Student: The target is Lipocalin-like domain-containing protein: MMIKKSNDKFFILLLSLILVISCRNPVKETLRGNWIIQSMNHDSEDILHTLEANMMSFHKNGECSFARTSKDRLGLGSWYFIKDTLVIDGGISPFSGKYLVEVKTDEDEVLIHLRSAETDIKATKMLLSF

The starting antibody Fv, numbered sequentially along each chain, is: VH: QVQLQQSDAELVKPGASVKISCKASGYTFTSKSMHWAKQKPEQGLEWIGYISTKKGTTKYNEKFKGKATLTADKSSSTAYMQLNSLTSEDSAVYFCKRSDGIHWGQGTTLTVSS VL: DIQMTQSPASLSVSVGETVTITCRASENINIRLAWYQQKQGKSPQLLVYAASFLVDGVPSRFSGSGSGTQYSLKINSLQSEDFGSYYCQHQQARIMTFGGGTRLEIK

In silico complex, binder last:
């Protein structure tokens, strides 16, 4: 009788459970919602004053909304993660890019810092979180 | 059904101290900080201070330093405000308020009378 | 310390009229502003957050606007239930400041 065969089923089941638990991305969960943009630099230039509104939103369905500018009249895009890297695809928008994401949560104060090669964004989560 | 339930109205003499409670239910108490505000009859709202329900750290409006002491008890999900050396100027309705602004306690009326 | 100057202090108006209440901050608060309604004897109720976002269930006749240091709450076609007191509020870094309030009374 093969002593190891019965343990393989138990081990596979345990691994499956671990994989389900580890699939959650806590940064992704925090990012979903509405944000007030506090600073924004694009190509080393402060562009905050050029935004029609100082806000951005990340939706559950992988869509995002950002402040429109004179050059980007849509203010729409998509977002997703490749491992720990946030990708925002908004076409010609200064929001487009691959970002390192830092989150600082102090109870109900949530701050985020998005840094790409071209764009640096600091934002605070809106008064009503989520 | 988030709820902030404050303690009953108090009638106290000048010079005494009082402790007003704010019991939270319907959410994780340590996930949101708590603020307190004062409102004298037919007057506006005045911020007293803030307490971190997780860490116990506080910030006070300078006007209320020495007058108010904020504490929080994680085990009972209750925030407290103690007011010391009471005078008639302390007669007011006092509110606790969750940091998001949606949830307020019902108010506790304090009357300081000789 | 940020100061919030709210005006007018009181208003006497009729049902069906349109009202604008203003709030000026002593420095740029970057839309970190809320509006509350308070009925006599009740707790304040949040109407607007982040200057222009209505809380779910607030009638669409309410609208908030503004940026920088200047903010407004507009109430179109006043209803009898809209009378009461209104407050603007700024909050940042665990510090909170209220405007002086506006009492909205029936004419």
């Amino acid at each position: 009788m093969m002593i190891k065969k019965s343990n393989d089923k138990f081990f596979i089941l345990l691994l499956s459970l671990i994989l389900v638990i580890s699939c959650r991305n806590p940064v992704k969960e925090t990012l979903r919602g509405n944000w007030i943009i506090q600073s924004m630099n694009h190509d080393s230039e402060d562009i905050l004053h050029t935004l029609e509104a100082n806000m951005m939103s990340f939706h559950k369905n992988g869509e995002c909304s950002f402040a429109r500018t004179s050059k980007d009249r849509l203010g729409l895009g998509s977002w997703y993660f490749i491992k720990d890297t946030l990708v925002i695809d908004g076409g010609i928008s200064p929001f487009s890019g691959k970002y390192l994401v830092e989150v600082k949560t102090d109870e109900d104060e949530v701050l985020i810092h998005l840094r790409s090669a071209e764009t640096d964004i600091k934002a605070t989560k809106m008064l009503l979180s989520f | 059904q988030v709820q902030l339930q404050q303690s009953d109205a108090e009638l106290v003499k000048p010079g005494a101290s009082v402790k007003i409670s704010c019991k939270a239910s319907g959410y994780t108490f340590t996930s949101k900080s708590m603020h307190w505000a004062k409102q004298k009859p037919e007057q506006g709202l005045e911020w007293i201070g803030y307490i971190s329900t997780k860490k116990g750290t506080t910030k006070y409006n300078e006007k209320f330093k020495g007058k108010a002491t904020l504490t929080a008890d994680k085990s009972s999900s209750t925030a407290y405000m103690q007011l010391n050396s009471l005078t008639s100027e302390d007669s007011a309705v006092y509110f606790c308020k969750r940091s998001d602004g949606i949830h307020w306690g019902q108010g506790t009326t304090l009357t300081v009378s000789s | 310390d940020i100061q919030m100057t709210q005006s007018p202090a009181s208003l006497s108006v009729s049902v069906g009229e349109t009202v604008t209440i203003t709030c000026r901050a002593s420095e740029n608060i970057n839309i970190r502003l809320a509006w509350y309604q308070q009925k006599q004897g009740k707790s304040p109720q949040l109407l607007v957050y982040a200057a222009s976002f209505l809380v779910d269930g607030v009638p669409s006749r309410f609208s908030g606007s503004g940026s920088g240091t200047q903010y407004s709450l507009k109430i179109n076609s006043l209803q009898s239930e809209d009378f009461g007191s209104y407050y603007c509020q700024h909050q940042q870094a665990r510090i909170m400041t209220f405007g002086g309030g506006t009492r909205l009374e029936i004419k």

Tutor: Every structure and outcome here is computed, and none has been confirmed by experiment.

Student: Do heavy-chain D to K at position 100 and light-chain Y to F at position 49 leave the target bound more firmly?

Tutor: No, less firmly, by prediction. In the parent, our best design so far, heavy-chain D100 grazes target L127 and L128, while light-chain framework Y49 rests against L128. The mutant has no reliable pose, and the charge reversal cannot be separated from the lost hydroxyl.

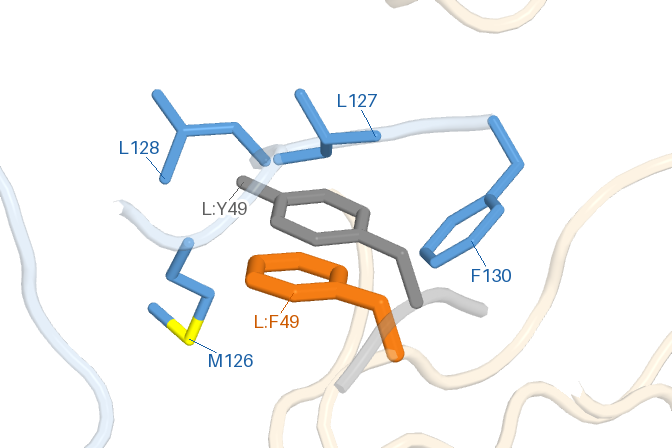
Light-chain Y to F at position 49, old side chain gray and new orange, with target M126, L127, L128 and F130 in blue. In every panel, a dashed line is a polar contact in that particular model; the text goes by what most predictions agree on, which may be fewer bonds.

Student: How would you characterise light-chain Q to R at position 91?

Tutor: Predicted binding is impaired. This CDR-L3 glutamine brushes target L127. A charge may suit that hydrophobic neighbour poorly, but arginine's placement is uncertain.

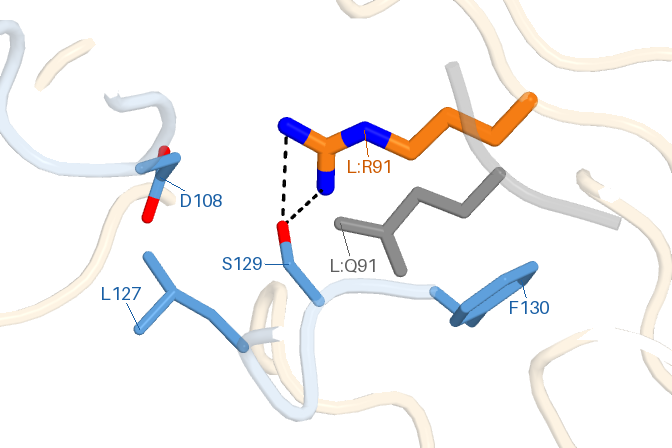
Light-chain Q to R at position 91, with target D108 and L127.

Student: Does light-chain Y to R at position 49 retain, exceed or fall short of the parent's binding?

Tutor: It is predicted to fall short. No dependable pose emerges, though arginine plausibly replaces the aromatic ring poorly against target L128.

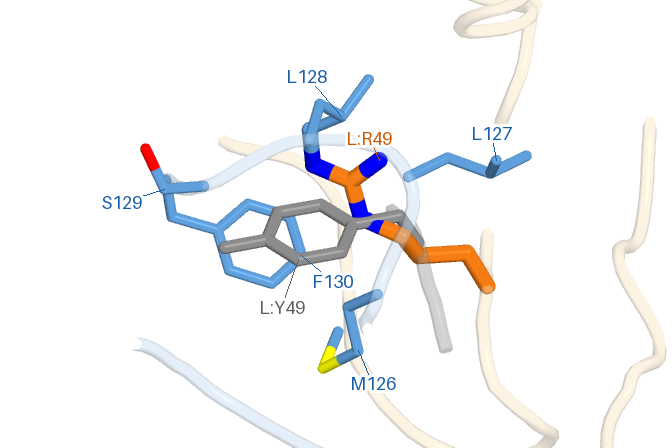
Light-chain Y to R at position 49, with target M126 through F130.

Student: Is the design with heavy-chain S to Y at position 33 and light-chain V to Y at position 55 a poorer binder?

Tutor: Yes, poorer as modelled. The CDR-H1 serine hydrogen-bonds to target D108, and the CDR-L2 valine skims target L128. Either ring might crowd its site, but neither is placed reliably.

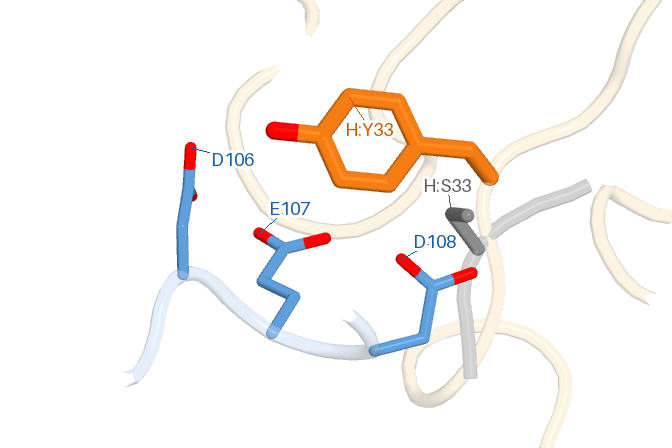
Heavy-chain S to Y at position 33, with target D106, E107 and D108.

Student: Is light-chain A to E at position 50 predicted to give the better binder?

Tutor: No, predicted worse. This CDR-L2 alanine sits against target M126. Glutamate's pose is unresolved; it may be too large or polar there.

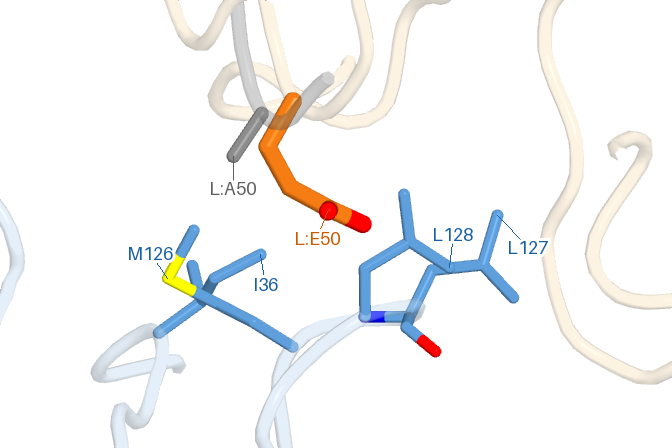
Light-chain A to E at position 50, with target I36 and M126.

Student: Is binding gained or reduced with heavy-chain K to R at position 32 and S to V at position 99?

Tutor: Gained, in the prediction, so this becomes the parent. In CDR-H1, lysine's hydrogen bond to target S129 gives way to arginine's faint contact with target D108. In CDR-H3, valine trades serine's hydrogen bond to D108 for packing against target D108 and L127.

Heavy-chain D100 also settles against L127, and light-chain R94 gains a salt bridge to D108, although light-chain R32 loses packing with target Q38 and light-chain A93 its backbone bond to target E109. Covering the leucine may help, but neither mutation can take the credit alone.

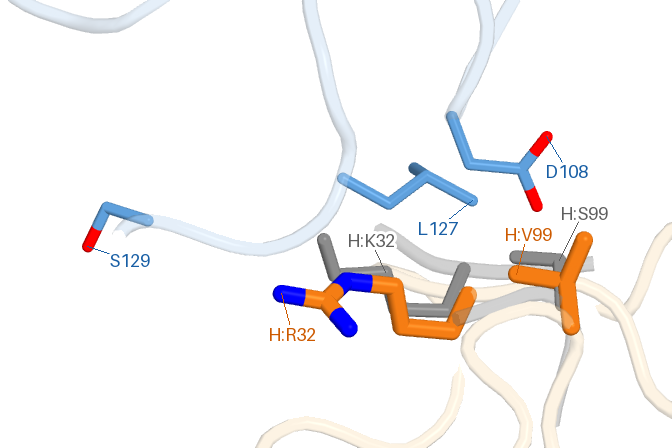
Heavy-chain K to R at position 32 and S to V at position 99, with target D108, L127 and S129.

Student: I'm curious whether light-chain Q to L at position 92 holds the target more firmly.

Tutor: Yes, more firmly as computed, and it carries forward. This CDR-L3 glutamine has no consistent contact, and leucine only grazes target L127, so the benefit may be indirect. Light-chain Q91 now packs against L127, heavy-chain D100 meets target L128, and light-chain R32 hydrogen-bonds to target T124. Meanwhile, light-chain I31 loses target M55, and light-chain R94 its bridge to target D108.

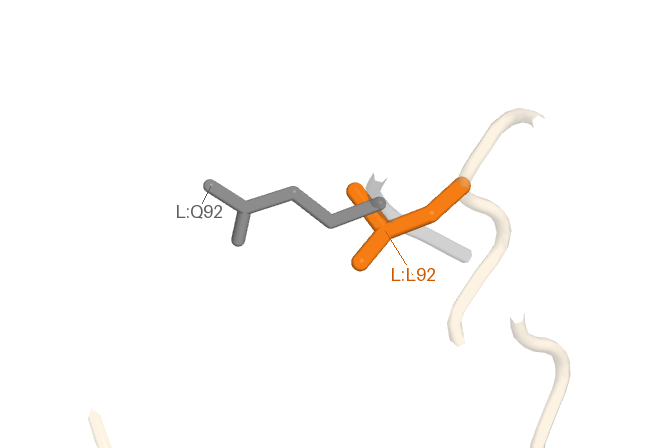
Light-chain Q to L at position 92, with no target residue close enough to draw.

Student: What is the outcome of light-chain F to L at position 53?

Tutor: Improved predicted binding, making this the parent. Both side chains lie against target M55 and M126 from CDR-L2, but the smaller leucine may fit the methionines better. Light-chain I31 regains target M55, and heavy-chain K55 adds a salt bridge to target E107.

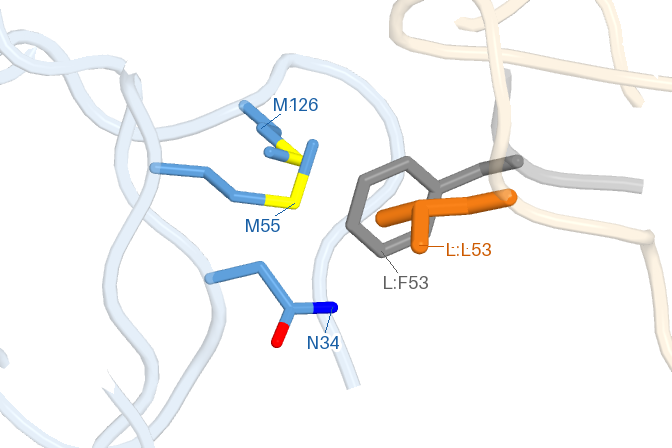
Light-chain F to L at position 53, with target N34, M55 and M126.

Student: Do heavy-chain V to A at position 99 and light-chain Q to Y at position 91 match, exceed or fall short of the parent?

Tutor: They fall far short in predicted binding. Alanine keeps target D108 but loses L127, and tyrosine meets target M126 instead of L127. Heavy-chain R32 loses the bonds it makes in this parent to D108 and L127's backbone, and heavy-chain K55 its bridge to target D106. New contacts with target S129 and F130 apparently cannot compensate. Either mutation could be responsible.

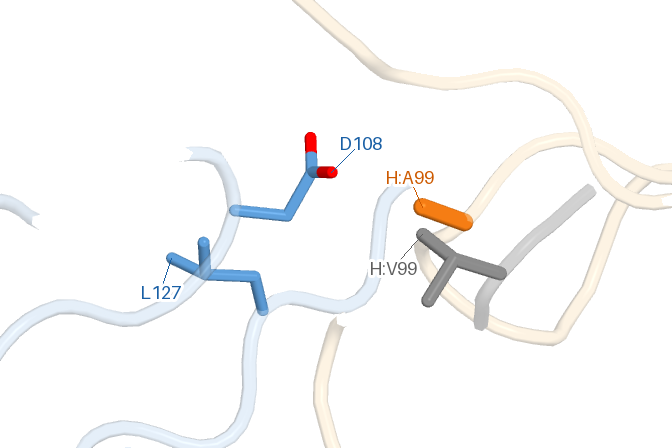
Heavy-chain V to A at position 99, with target D108 and L127.

Student: Does heavy-chain K to R at position 55 make a poorer binder?

Tutor: No, a roughly equivalent one by prediction, so lysine stays. Both form salt bridges from CDR-H2 to target D106 and E107, suggesting that the positive charge is what matters.

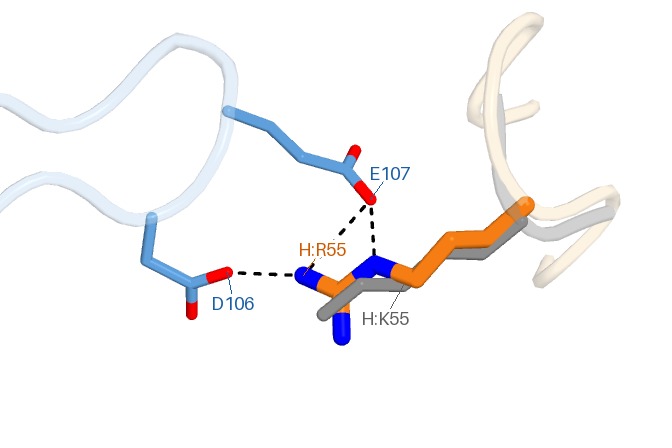
Heavy-chain K to R at position 55, with target D106 and E107.

Student: Is light-chain A to Y at position 50 expected to bind better?

Tutor: No, predicted far worse. Tyrosine keeps target M126 and adds target I36 and a hydrogen bond to L127's backbone. However, heavy-chain R32 and K55 lose their bridges to target D108 and E107, respectively. Together with the glutamate result, this suggests that bulk here disturbs the wider fit.

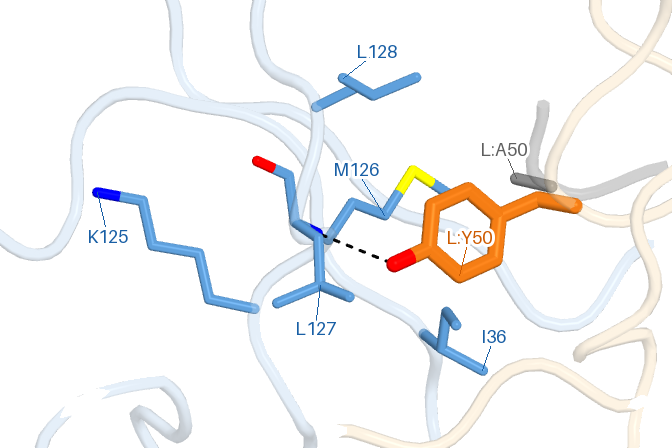
Light-chain A to Y at position 50, with target I36, M126 and L127.

Student: Is binding gained or reduced with light-chain N to R at position 30?

Tutor: Greatly reduced, as modelled. This CDR-L1 asparagine hydrogen-bonds to target N54 and the backbone of target I37. Arginine may be too long to do likewise, but there is no trustworthy pose to show it.

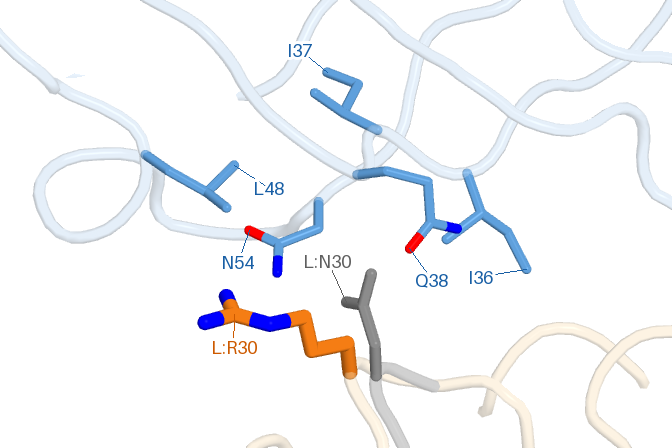
Light-chain N to R at position 30, with target I37, Q38 and N54.

Student: Do heavy-chain R to S at position 32 and light-chain L to Y at position 53 give a firmer hold?

Tutor: No, a much weaker predicted hold. Serine loses arginine's salt bridge to target D108 and hydrogen bond to target L127's backbone. Tyrosine keeps target M55 but loses M126. Both losses could matter.

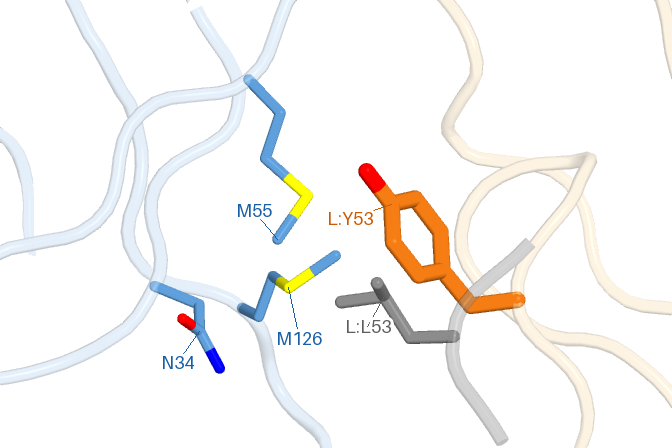
Light-chain L to Y at position 53, with target N34, M55 and M126.

Student: How does heavy-chain S to K at position 33 fare?

Tutor: Predicted binding is severely impaired. Lysine keeps the backbone bond to target D108 and replaces serine's side-chain hydrogen bond with salt bridges to target E107 and D108. But neighbouring heavy-chain R32 loses its bonds to target D108 and L127, and light-chain R32 its bond to target Q38. Like the tyrosine tried here, lysine may be too large.

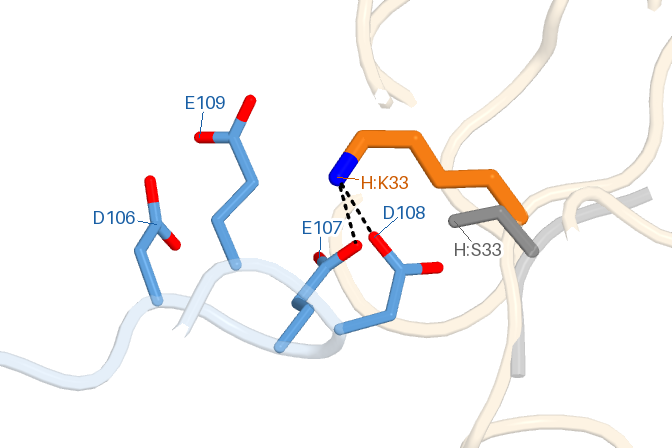
Heavy-chain S to K at position 33, with target D106 through E109.

Student: Do heavy-chain S to A at position 52 and light-chain A to L at position 93 retain, exceed or fall short of the parent's binding?

Tutor: They are predicted to fall far short. Alanine lacks the CDR-H2 hydroxyl that bonds to target E107, while leucine preserves CDR-L3 packing against target E109. Heavy-chain T53 and K54 gain backbone bonds to E107, but heavy-chain R32 again loses its bonds to target D108 and L127. The two mutations' effects cannot be separated.

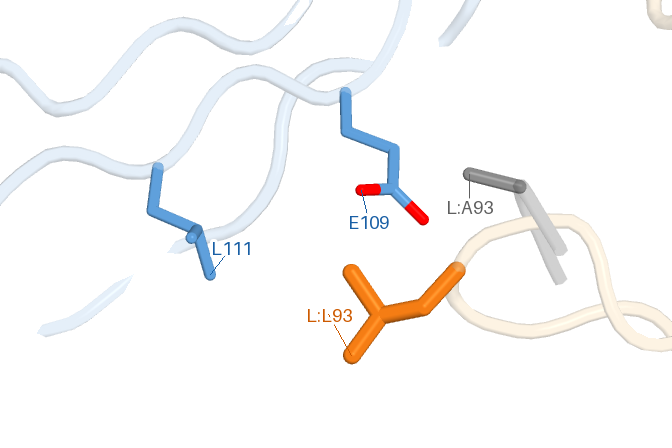
Light-chain A to L at position 93, with the parent laid onto the new pose beside target E109 and L111.

Student: Which design is best overall?

Tutor: The one combining heavy-chain R32 and V99 with light-chain L92 and L53. It is predicted to bind far better than the start, with a confidently modelled interface: VH: QVQLQQSDAELVKPGASVKISCKASGYTFTSRSMHWAKQKPEQGLEWIGYISTKKGTTKYNEKFKGKATLTADKSSSTAYMQLNSLTSEDSAVYFCKRVDGIHWGQGTTLTVSS VL: DIQMTQSPASLSVSVGETVTITCRASENINIRLAWYQQKQGKSPQLLVYAASLLVDGVPSRFSGSGSGTQYSLKINSLQSEDFGSYYCQHQLARIMTFGGGTRLEIK

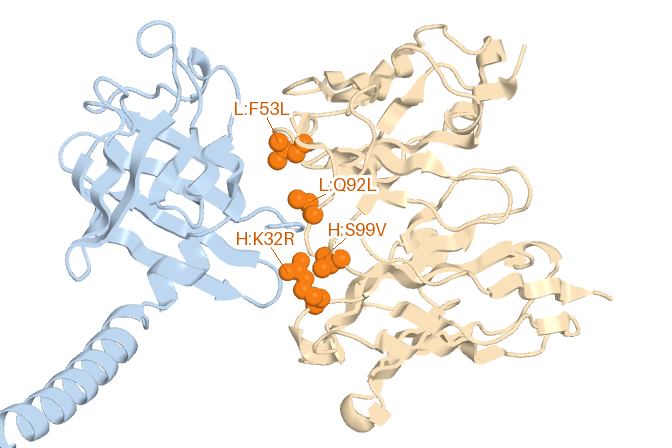
The final complex, target pale blue and binder pale orange, with mutated side chains as orange spheres.

Student: What does this target want from a binder?

Tutor: At its acidic loop, D106 through E109, the predictions favor positive charges at heavy-chain positions 32 and 55 and light-chain position 94, with small hydrogen-bonding serines at heavy-chain positions 33 and 52.

Around target M55, M126, L127 and L128, they favor close hydrophobic packing from heavy-chain V99 and I102 and light-chain Y49, A50 and L53, supported by light-chain Q91 and L92. Light-chain N30 supplies a short polar side chain for target I37 and N54.

They disfavor larger residues at light-chain position 50 or heavy-chain position 33, arginine at light-chain positions 30, 49 or 91, and new contacts that come at the cost of heavy-chain R32's bonds.